A histidine on a helix marks this site on a trafficking protein particle complex subunit from Saccharomycetales. Nearby lie an arginine, a patch of hydrophobic side chains and an exposed strand edge. The binder is a nanobody, numbered sequentially along its chain rather than by an antibody scheme. All structures and binding effects here come from computation, not measurement.

Target sequence: MGVKSIYILNKAGGLIFQRDFGDSLSKLDSNDYLVIAGTLHSVHAITTRISPVAGSSGLTVMETPSFSLHIFQSQTGIKFMILTDRQQYGIDSIASRIHHLYSDYVMKNPFYTLEMPIRCEKFDRYLGAYISTVA

Starting nanobody: QVQLQESGGGLVQAGGSLRLSCAASGSVSSKDIMGWYRQAPGKQRELVAAILSPLTTMYANSVKGRFTISRDNAANTVYLQMNSLKPEDTAVYYCNVLRLLGYYDYIDYWGQGTQVTVSS

In silico complex, binder last:
């Protein structure tokens, strides 16, 4: 049910943010996490060969037996990965809101150094509040 | 060295179906990512579908539910079943093999492409 996890990769493919959400994450087994780890590498490789496209036309979905992973890239080359249940509705709105929170609370934070791990309290708190409302 | 040969393109009416095939020769591993990209006139090449592992597939949202990627590892062949075709699907379709060498190291191999034209 809902968003299970969020991963954010910098332009070079480094993991700069990761957070698990709610009880639905307790259903991921160790094989799922191995798939996710391999997927980060594959997603970076694939996204470096295509142009970034904002909005729903730029979303790509990866399907596994256990979950869906929704991927989009900002125009600055930052890659967002939203791990959900297989039948998550409204993913375009969820992706847009996550990007908006990133833009407002990370990109516009004068103390944030681009491409470094995200340690922005407001981003983390508002993201958590938003994801808790996603049904 | 890997060489790729696409086949199965052609002209089809909207609502129709086509099945693309891509045979890979040379040293292709089951760990290599095989996929399909397309490029319409005046547009950039975009991902259509990729098969990352036997149980893990990736699709552009614009084709999800209409296109199905599959792979025969014994034959080193990847397929793209394209159903409910729309004029917007008109493009040259390219087969790709992506080999991951390290976290930041990649080699890719591209086919010559096969034309798909969907008439209204």
């Amino acid at each position: 049910m809902g968003v299970k996890s969020i991963y954010i990769l910098n332009k070079a493919g480094g993991l700069i943010f990761q957070r698990d959400f709610g009880d639905s994450l307790s259903k991921l087994d160790s094989n799922d996490y191995l798939v996710i780890a391999g997927t980060l590498h594959s997603v970076h490789a694939i996204t470096t060969r295509i142009s970034p496209v904002a909005g729903s036309s730029g979303l790509t979905v990866m399907e596994t037996p256990s979950f869906s992973l929704h991927i989009f890239q900002s125009q600055t080359g930052i890659k967002f990965m939203i791990l959900t249940d297989r039948q998550q509705y409204g993913i375009d709105s969820i992706a847009s809101r996550i990007h908006h929170l990133y833009s407002d609370y990370v990109m516009k934070n004068p103390f944030y150094t681009l491409e470094m791990p995200i340690r922005c309290e407001k981003f983390d708190r508002y993201l958590g509040a938003y994801i808790s409302t996603v049904a | 060295q890997v060489q790729l040969q696409e086949s199965g393109g052609g002209l089809v009416q909207a609502g129709g179906s086509l099945r693309l095939s891509c045979a890979a020769s040379g040293s292709v591993s089951s760990k290599d990512i095989m996929g399909w990209y397309r490029q319409a006139p005046g547009k950039q090449r975009e991902l259509v579908a990729a098969i990352l592992s036997p149980l893990t597939t990736m699709y552009a949202n614009s084709v999800k539910g209409r296109f199905t990627i599959s792979r025969d590892n014994a034959a080193n062949t990847v397929y793209l079943q394209m159903n409910s075709l729309k004029p917007e699907d008109t493009a040259v379709y390219y087969c790709n093999v992506l080999r991951l060498l390290g976290y930041y190291d990649y080699i890719d191999y591209w086919g010559q492409g096969t034309q798909v034209t969907v008439s209204s």

In the starting model, the binder's CDR2 pairs backbone to backbone with target Val61 and Glu63. CDR3 lies along the helix carrying target His41, and binder Asp108 forms a salt bridge with target Arg49. Each mutant is compared with the parent sequence, the best design up to that point.

## Mutant 1: L55F/Y103D

With L55F/Y103D, modelled binding holds steady, and the parent is kept. In CDR2, Phe55 rests on target Pro65 as leucine did. In CDR3, Asp103 gives up the tyrosine's hydrogen bonds and packing with target Gly13 and His41. Binder Asp105 gains a backbone hydrogen bond to His41, which may compensate.

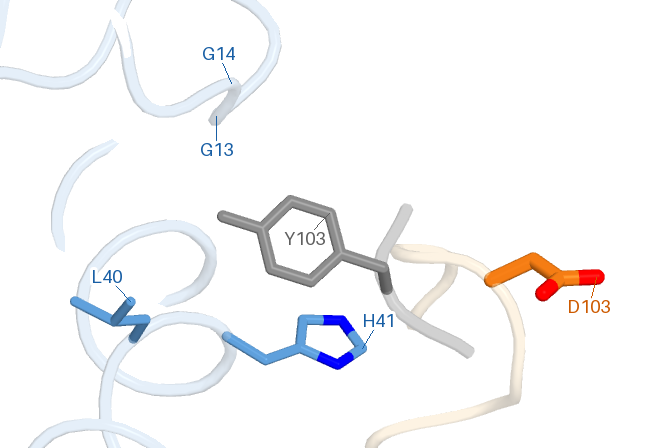
Y103D beside target Gly13, Gly14, Leu40 and His41, with the old side chain gray, the new one orange and target residues blue. Throughout, dashed lines are the polar contacts of just the one model drawn; the text counts only contacts that most of the models share.

## Mutant 2: P54E/Y59H

The predicted verdict on P54E/Y59H is improved binding, and both CDR2 swaps are carried forward. Neither proline nor glutamate at 54 holds a lasting contact with the target. His59 keeps the tyrosine's main-chain hydrogen bond to target Val61. The contacts do not explain the gain.

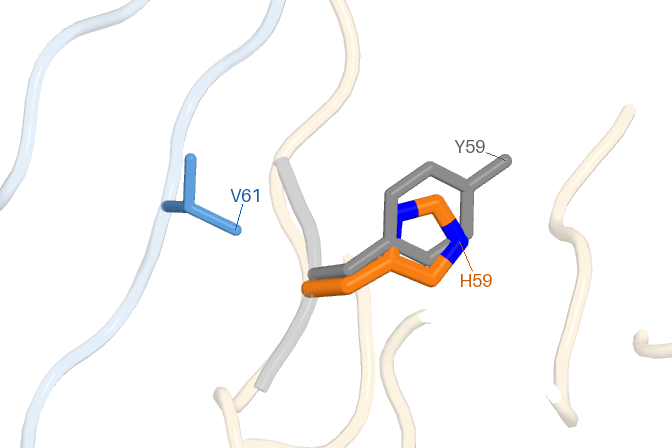
Y59H beside target Val61.

## Mutant 3: T57S/Y103P

For T57S/Y103P, computed affinity is lower than the parent's, so neither swap is kept. Ser57 preserves the strand pairing with target Glu63. Pro103 retains a backbone hydrogen bond to target His41 but loses the tyrosine's packing and its bond to target Gly13. Binder Met58 also leaves target Thr60. Either loss could contribute.

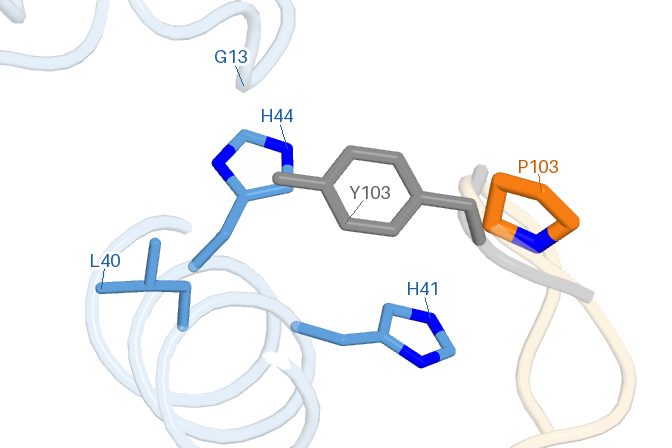
Y103P with target Gly13, Leu40, His41 and His44.

## Mutant 4: A50G

The A50G mutant's predicted affinity decreases, and alanine stays. This CDR2 residue only grazes target Ile46, and glycine loses even that. The methyl group may fill a small gap or steady the binder's strand, which glycine would make more flexible.

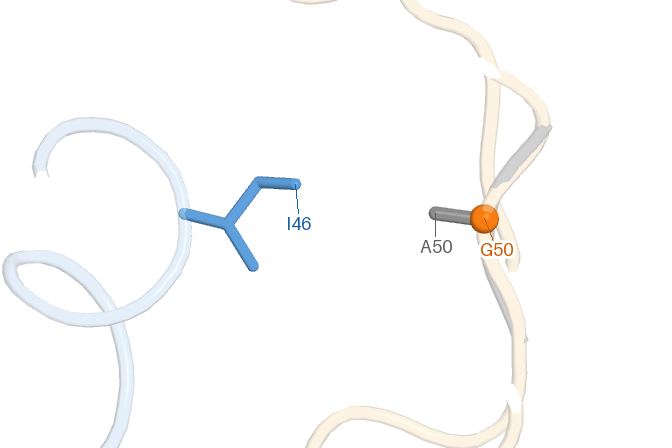
A50G beside target Ile46.

## Mutant 5: I33P/T56I/H59Y/Y103P

Against the parent, I33P/T56I/H59Y/Y103P is expected to lose heavily on binding and is dropped. The model finds no reliable placement for it. In the parent, binder Ile33, Thr56, His59 and Tyr103 meet target Ser42, Met62, Val61 and His41, respectively. Proline at 33 could distort the end of CDR1, but no swap can be singled out.

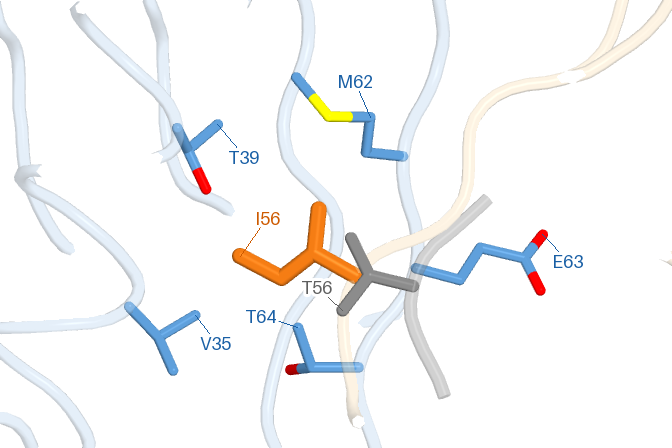
T56I with target Val35, Thr39, Met62, Glu63 and Thr64.

## Mutant 6: L100M/Y103V

With L100M/Y103V, binding is about unchanged in the model, and the parent stands. The longer Met100 keeps leucine's contact with target His41 and reaches target Ala45. Val103 only brushes His41 and loses the tyrosine's hydrogen bonds. These CDR3 changes may offset each other.

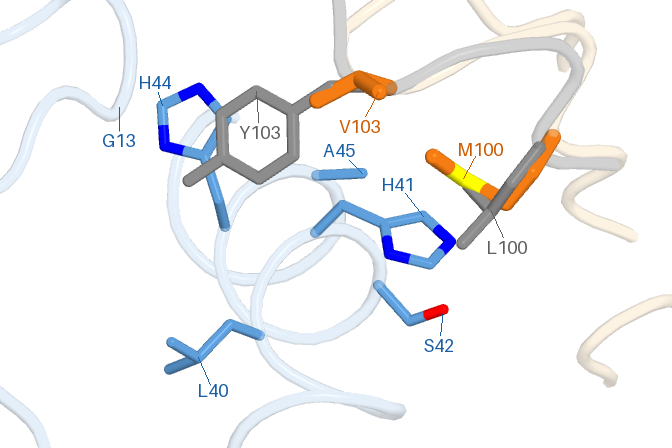
Y103V and L100M with target Gly13, Leu40, His41, Ser42, His44 and Ala45.

## Mutant 7: A50W/L52I

The computed verdict on A50W/L52I is sharply reduced binding, with no dependable complex, and the pair is discarded. Tryptophan probably needs more room than binder Ala50 has beside target Ile46. Isoleucine also moves a branch closer to the backbone where binder Leu52 meets target Ser42, so the cause remains uncertain.

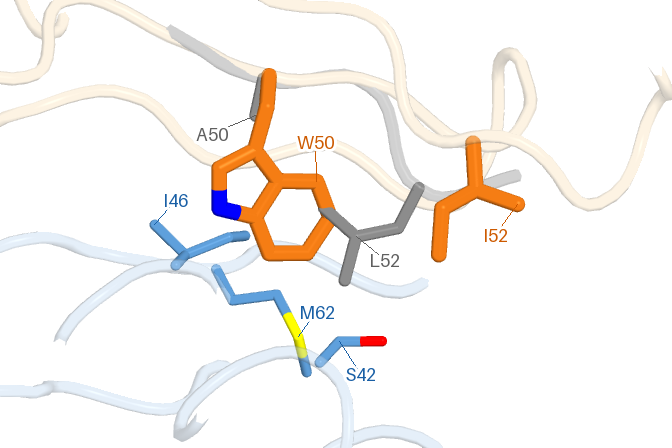
A50W and L52I overlaid on the parent's pose, with target Ser42, Ile46 and Met62.

## Mutant 8: L55E/T57S/Y103P

For L55E/T57S/Y103P, predicted affinity is similar to that of the parent, which is retained. Glu55 still lies against target Pro65, Ser57 pairs with target Glu63, and Pro103 has only a glancing contact with target His41. Only L55E separates this from mutant 3, so glutamate appears helpful in this background, though it adds no contact.

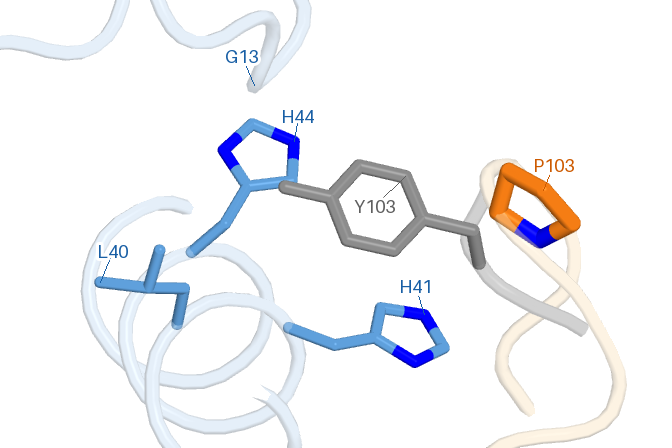
Y103P near target Gly13, Leu40, His41 and His44.

## Mutant 9: L52F/L55E/T57S/H59F

The L52F/L55E/T57S/H59F mutant's modelled affinity increases, and it becomes the parent. Binder Leu52 met only target Ser42, whereas Phe52 also reaches target Ile46 and Met62. The other swapped positions keep their contacts with target Pro65, Glu63 and Val61. An aromatic ring covering more hydrophobic surface is a plausible cause, although L52F is not tested alone.

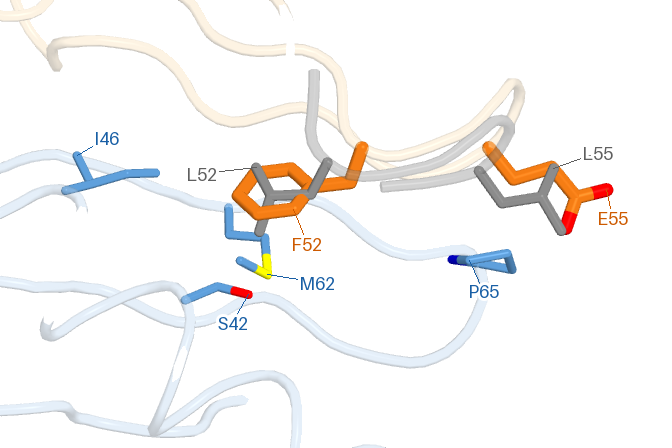
L52F and L55E with target Ser42, Ile46, Met62 and Pro65.

## Mutant 10: L98Q

Against the parent, L98Q is predicted to lose by a wide margin, and leucine is kept. Leu98 in CDR3 sits against target Ala45, while the glutamine mutant cannot be placed with confidence. A polar amide at this nonpolar contact would probably shed water without gaining hydrogen-bond partners.

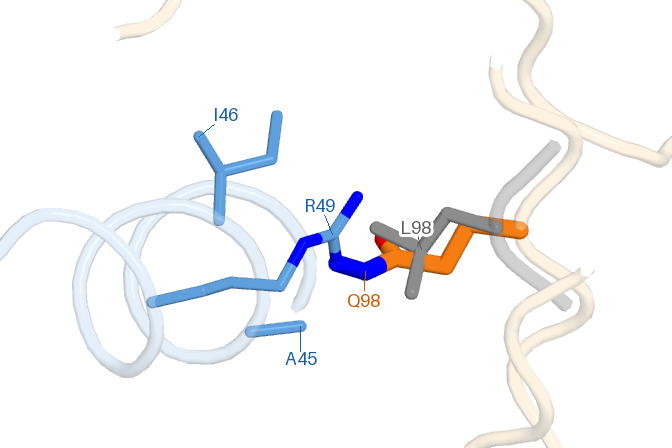
L98Q with target Ala45, Ile46 and Arg49.

## Mutant 11: Y103H/D108F

With Y103H/D108F, computed binding drops steeply, leaving no trustworthy pose, and the parent remains. Binder Tyr103 had hydrogen bonds to target Gly13 and His41, and Asp108 had the salt bridge with target Arg49, which phenylalanine cannot form. Earlier mutants replace Tyr103 without such a collapse, so the lost charge is the likelier cause.

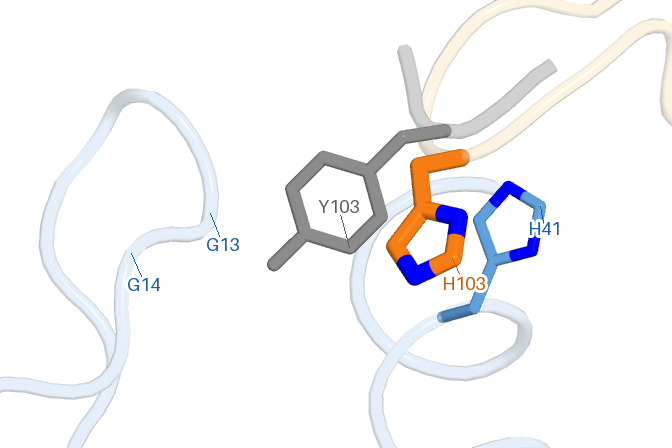
Y103H overlaid on the parent's pose, with target Gly13, Gly14 and His41.

## Mutant 12: G102R

The modelled verdict on G102R is improved binding, and the swap is adopted. Arg102 makes no persistent target contact and loses glycine's backbone bond to target His41. Binder Tyr103 also loses its hydrogen bonds, while Tyr104 gains bonds to the backbone of target Gly13 and Leu40, and binder Leu98 reaches target Ile46. The benefit seems indirect, arising from a rearranged CDR3.

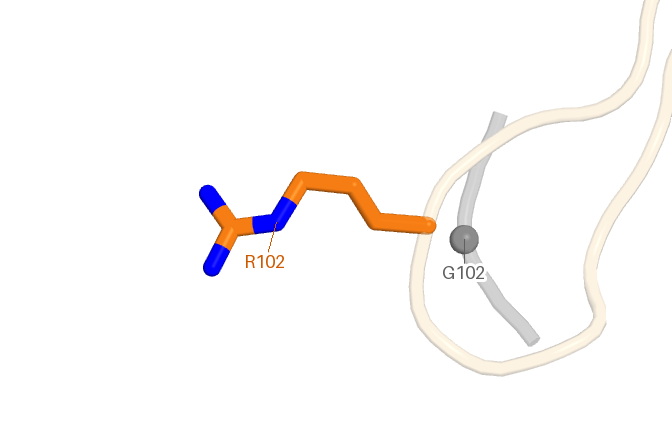
G102R, with no target residue close enough to be drawn.

## Mutant 13: I33F/F52W/F59L/L100H

For I33F/F52W/F59L/L100H, predicted affinity is far lower, and the mutant is set aside without a credible bound structure. Binder positions 33, 52 and 100 all border target Ser42, so larger rings at each may crowd the helix. Position 59 had bonded to target Val61 through its backbone, which leucine could in principle also do.

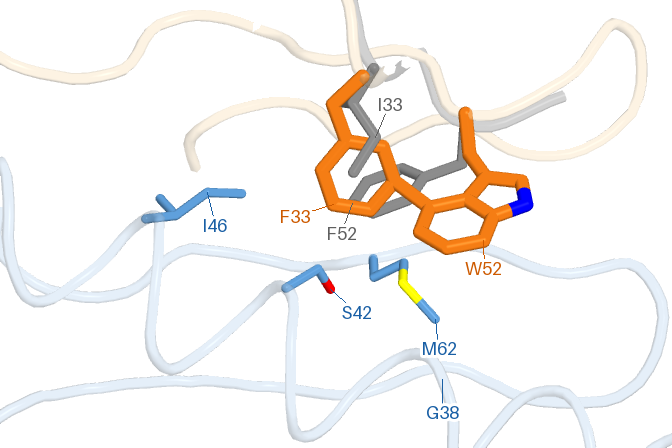
F52W and I33F overlaid on the parent's pose, with target Gly38, Ser42, Ile46 and Met62.

## Mutant 14: F52R/S57D/N96P

The F52R/S57D/N96P mutant's computed affinity decreases greatly, and it is rejected with its placement unresolved. Each swap carries a plausible cost. Arg52 brings charge to the ring's spot against target Ser42 and Met62, Asp57 puts an acid beside target Glu63, and Pro96 removes the asparagine's hydrogen bond to target Arg49.

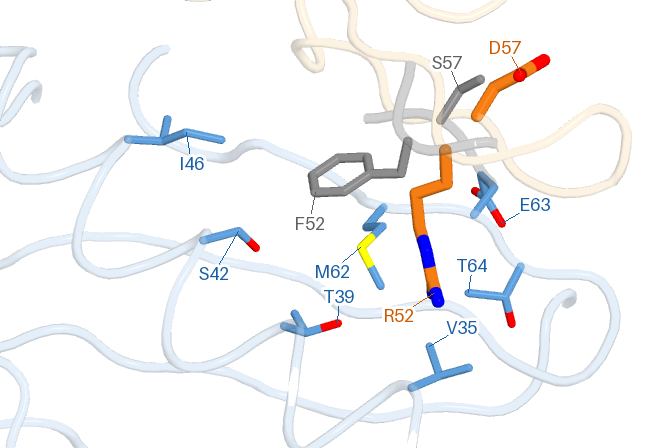
F52R and S57D overlaid on the parent's pose, with target Val35, Thr39, Ser42, Ile46, Met62, Glu63 and Thr64.

## Mutant 15: T56I/L100G/Y103P

Against the parent, T56I/L100G/Y103P is expected to win by a large margin, and all three swaps are kept. The more hydrophobic Ile56 holds threonine's contact with target Met62 and adds target Thr64. Gly100 gives up leucine's contacts with target His41 and Ser42, while Pro103 skims His41 in place of a tyrosine that had disengaged.

Binder Phe52 now also meets target Thr39 and Val43, and framework Leu47 meets target Ile46. A slimmer CDR3 may let the nanobody settle closer, but the credit cannot be divided. T56I and Y103P both appear in mutant 5, so the surrounding sequence evidently matters.

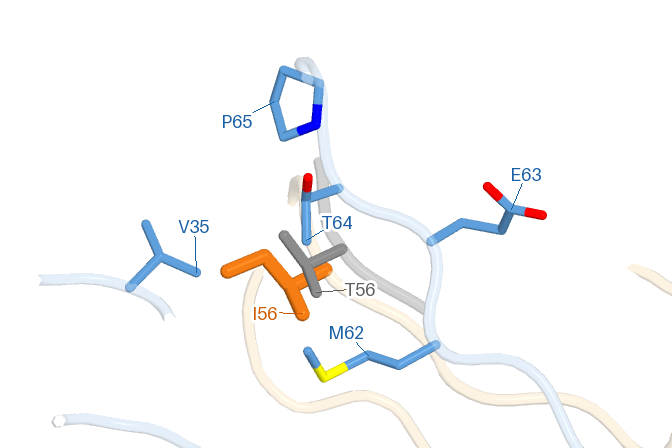
T56I with target Val35, Met62, Glu63, Thr64 and Pro65.

## Mutant 16: M58I/F59V/D108W

With M58I/F59V/D108W, modelled binding falls sharply, no convincing complex emerges, and the parent is kept. Binder Met58 had reached target Ile46, Val61 and Met62, a span the shorter isoleucine may not cover. Valine changes the residue paired with target Val61, and tryptophan removes the salt bridge to target Arg49. Any of these may contribute.

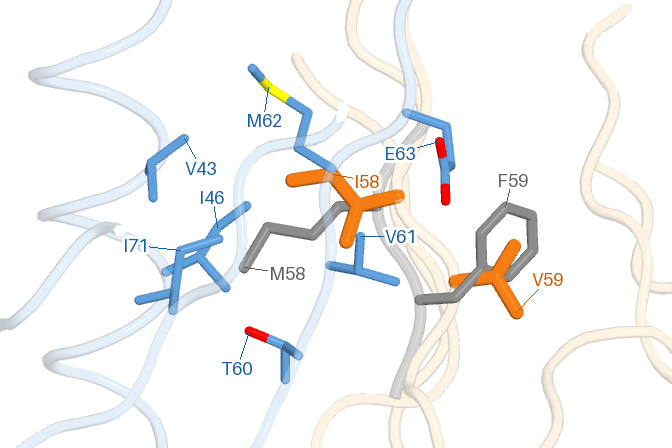
M58I and F59V overlaid on the parent's pose, with target Val43, Ile46, Thr60, Val61, Met62, Glu63 and Ile71.

## The resulting design

Mutant 15 is the best overall, with a confidently modelled interface and predicted binding far better than at the start. It carries L52F/P54E/L55E/T56I/T57S/Y59F/L100G/G102R/Y103P.

Final nanobody: QVQLQESGGGLVQAGGSLRLSCAASGSVSSKDIMGWYRQAPGKQRELVAAIFSEEISMFANSVKGRFTISRDNAANTVYLQMNSLKPEDTAVYYCNVLRGLRPYDYIDYWGQGTQVTVSS

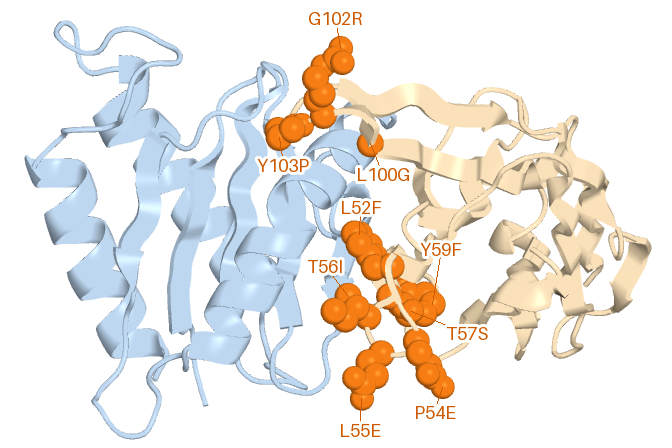
The final complex, with the target pale blue, the binder pale orange and side chains that differ from the start as orange spheres.

The predictions favor hydrophobic coverage around target Ile46 and Met62, supplied by binder Phe52, Ile56, Met58 and Leu47. They also favor preserving the backbone pairing of binder positions 57, 59 and 61 with target Glu63, Val61 and Leu59. Side chains there have some freedom, with threonine or serine accepted at 57 and several aromatic residues at 59. Binder Lys64 adds a salt bridge to target Glu63.

Along the helix, the models favor a nonpolar leucine at binder position 98 and an acid at 108 facing target Arg49. Binder Tyr104 and Tyr106 provide packing and hydrogen bonds around target His41 and Ser42, while positions 100, 102 and 103 need little direct contact.

The clearest swaps to avoid are glutamine at 98 and glycine at 50, each unfavorable on its own. Evidence from combined swaps also argues, less firmly, against tryptophan at 50 or 52, charge at 52, proline at 33 or 96, and an aromatic residue in place of Asp108.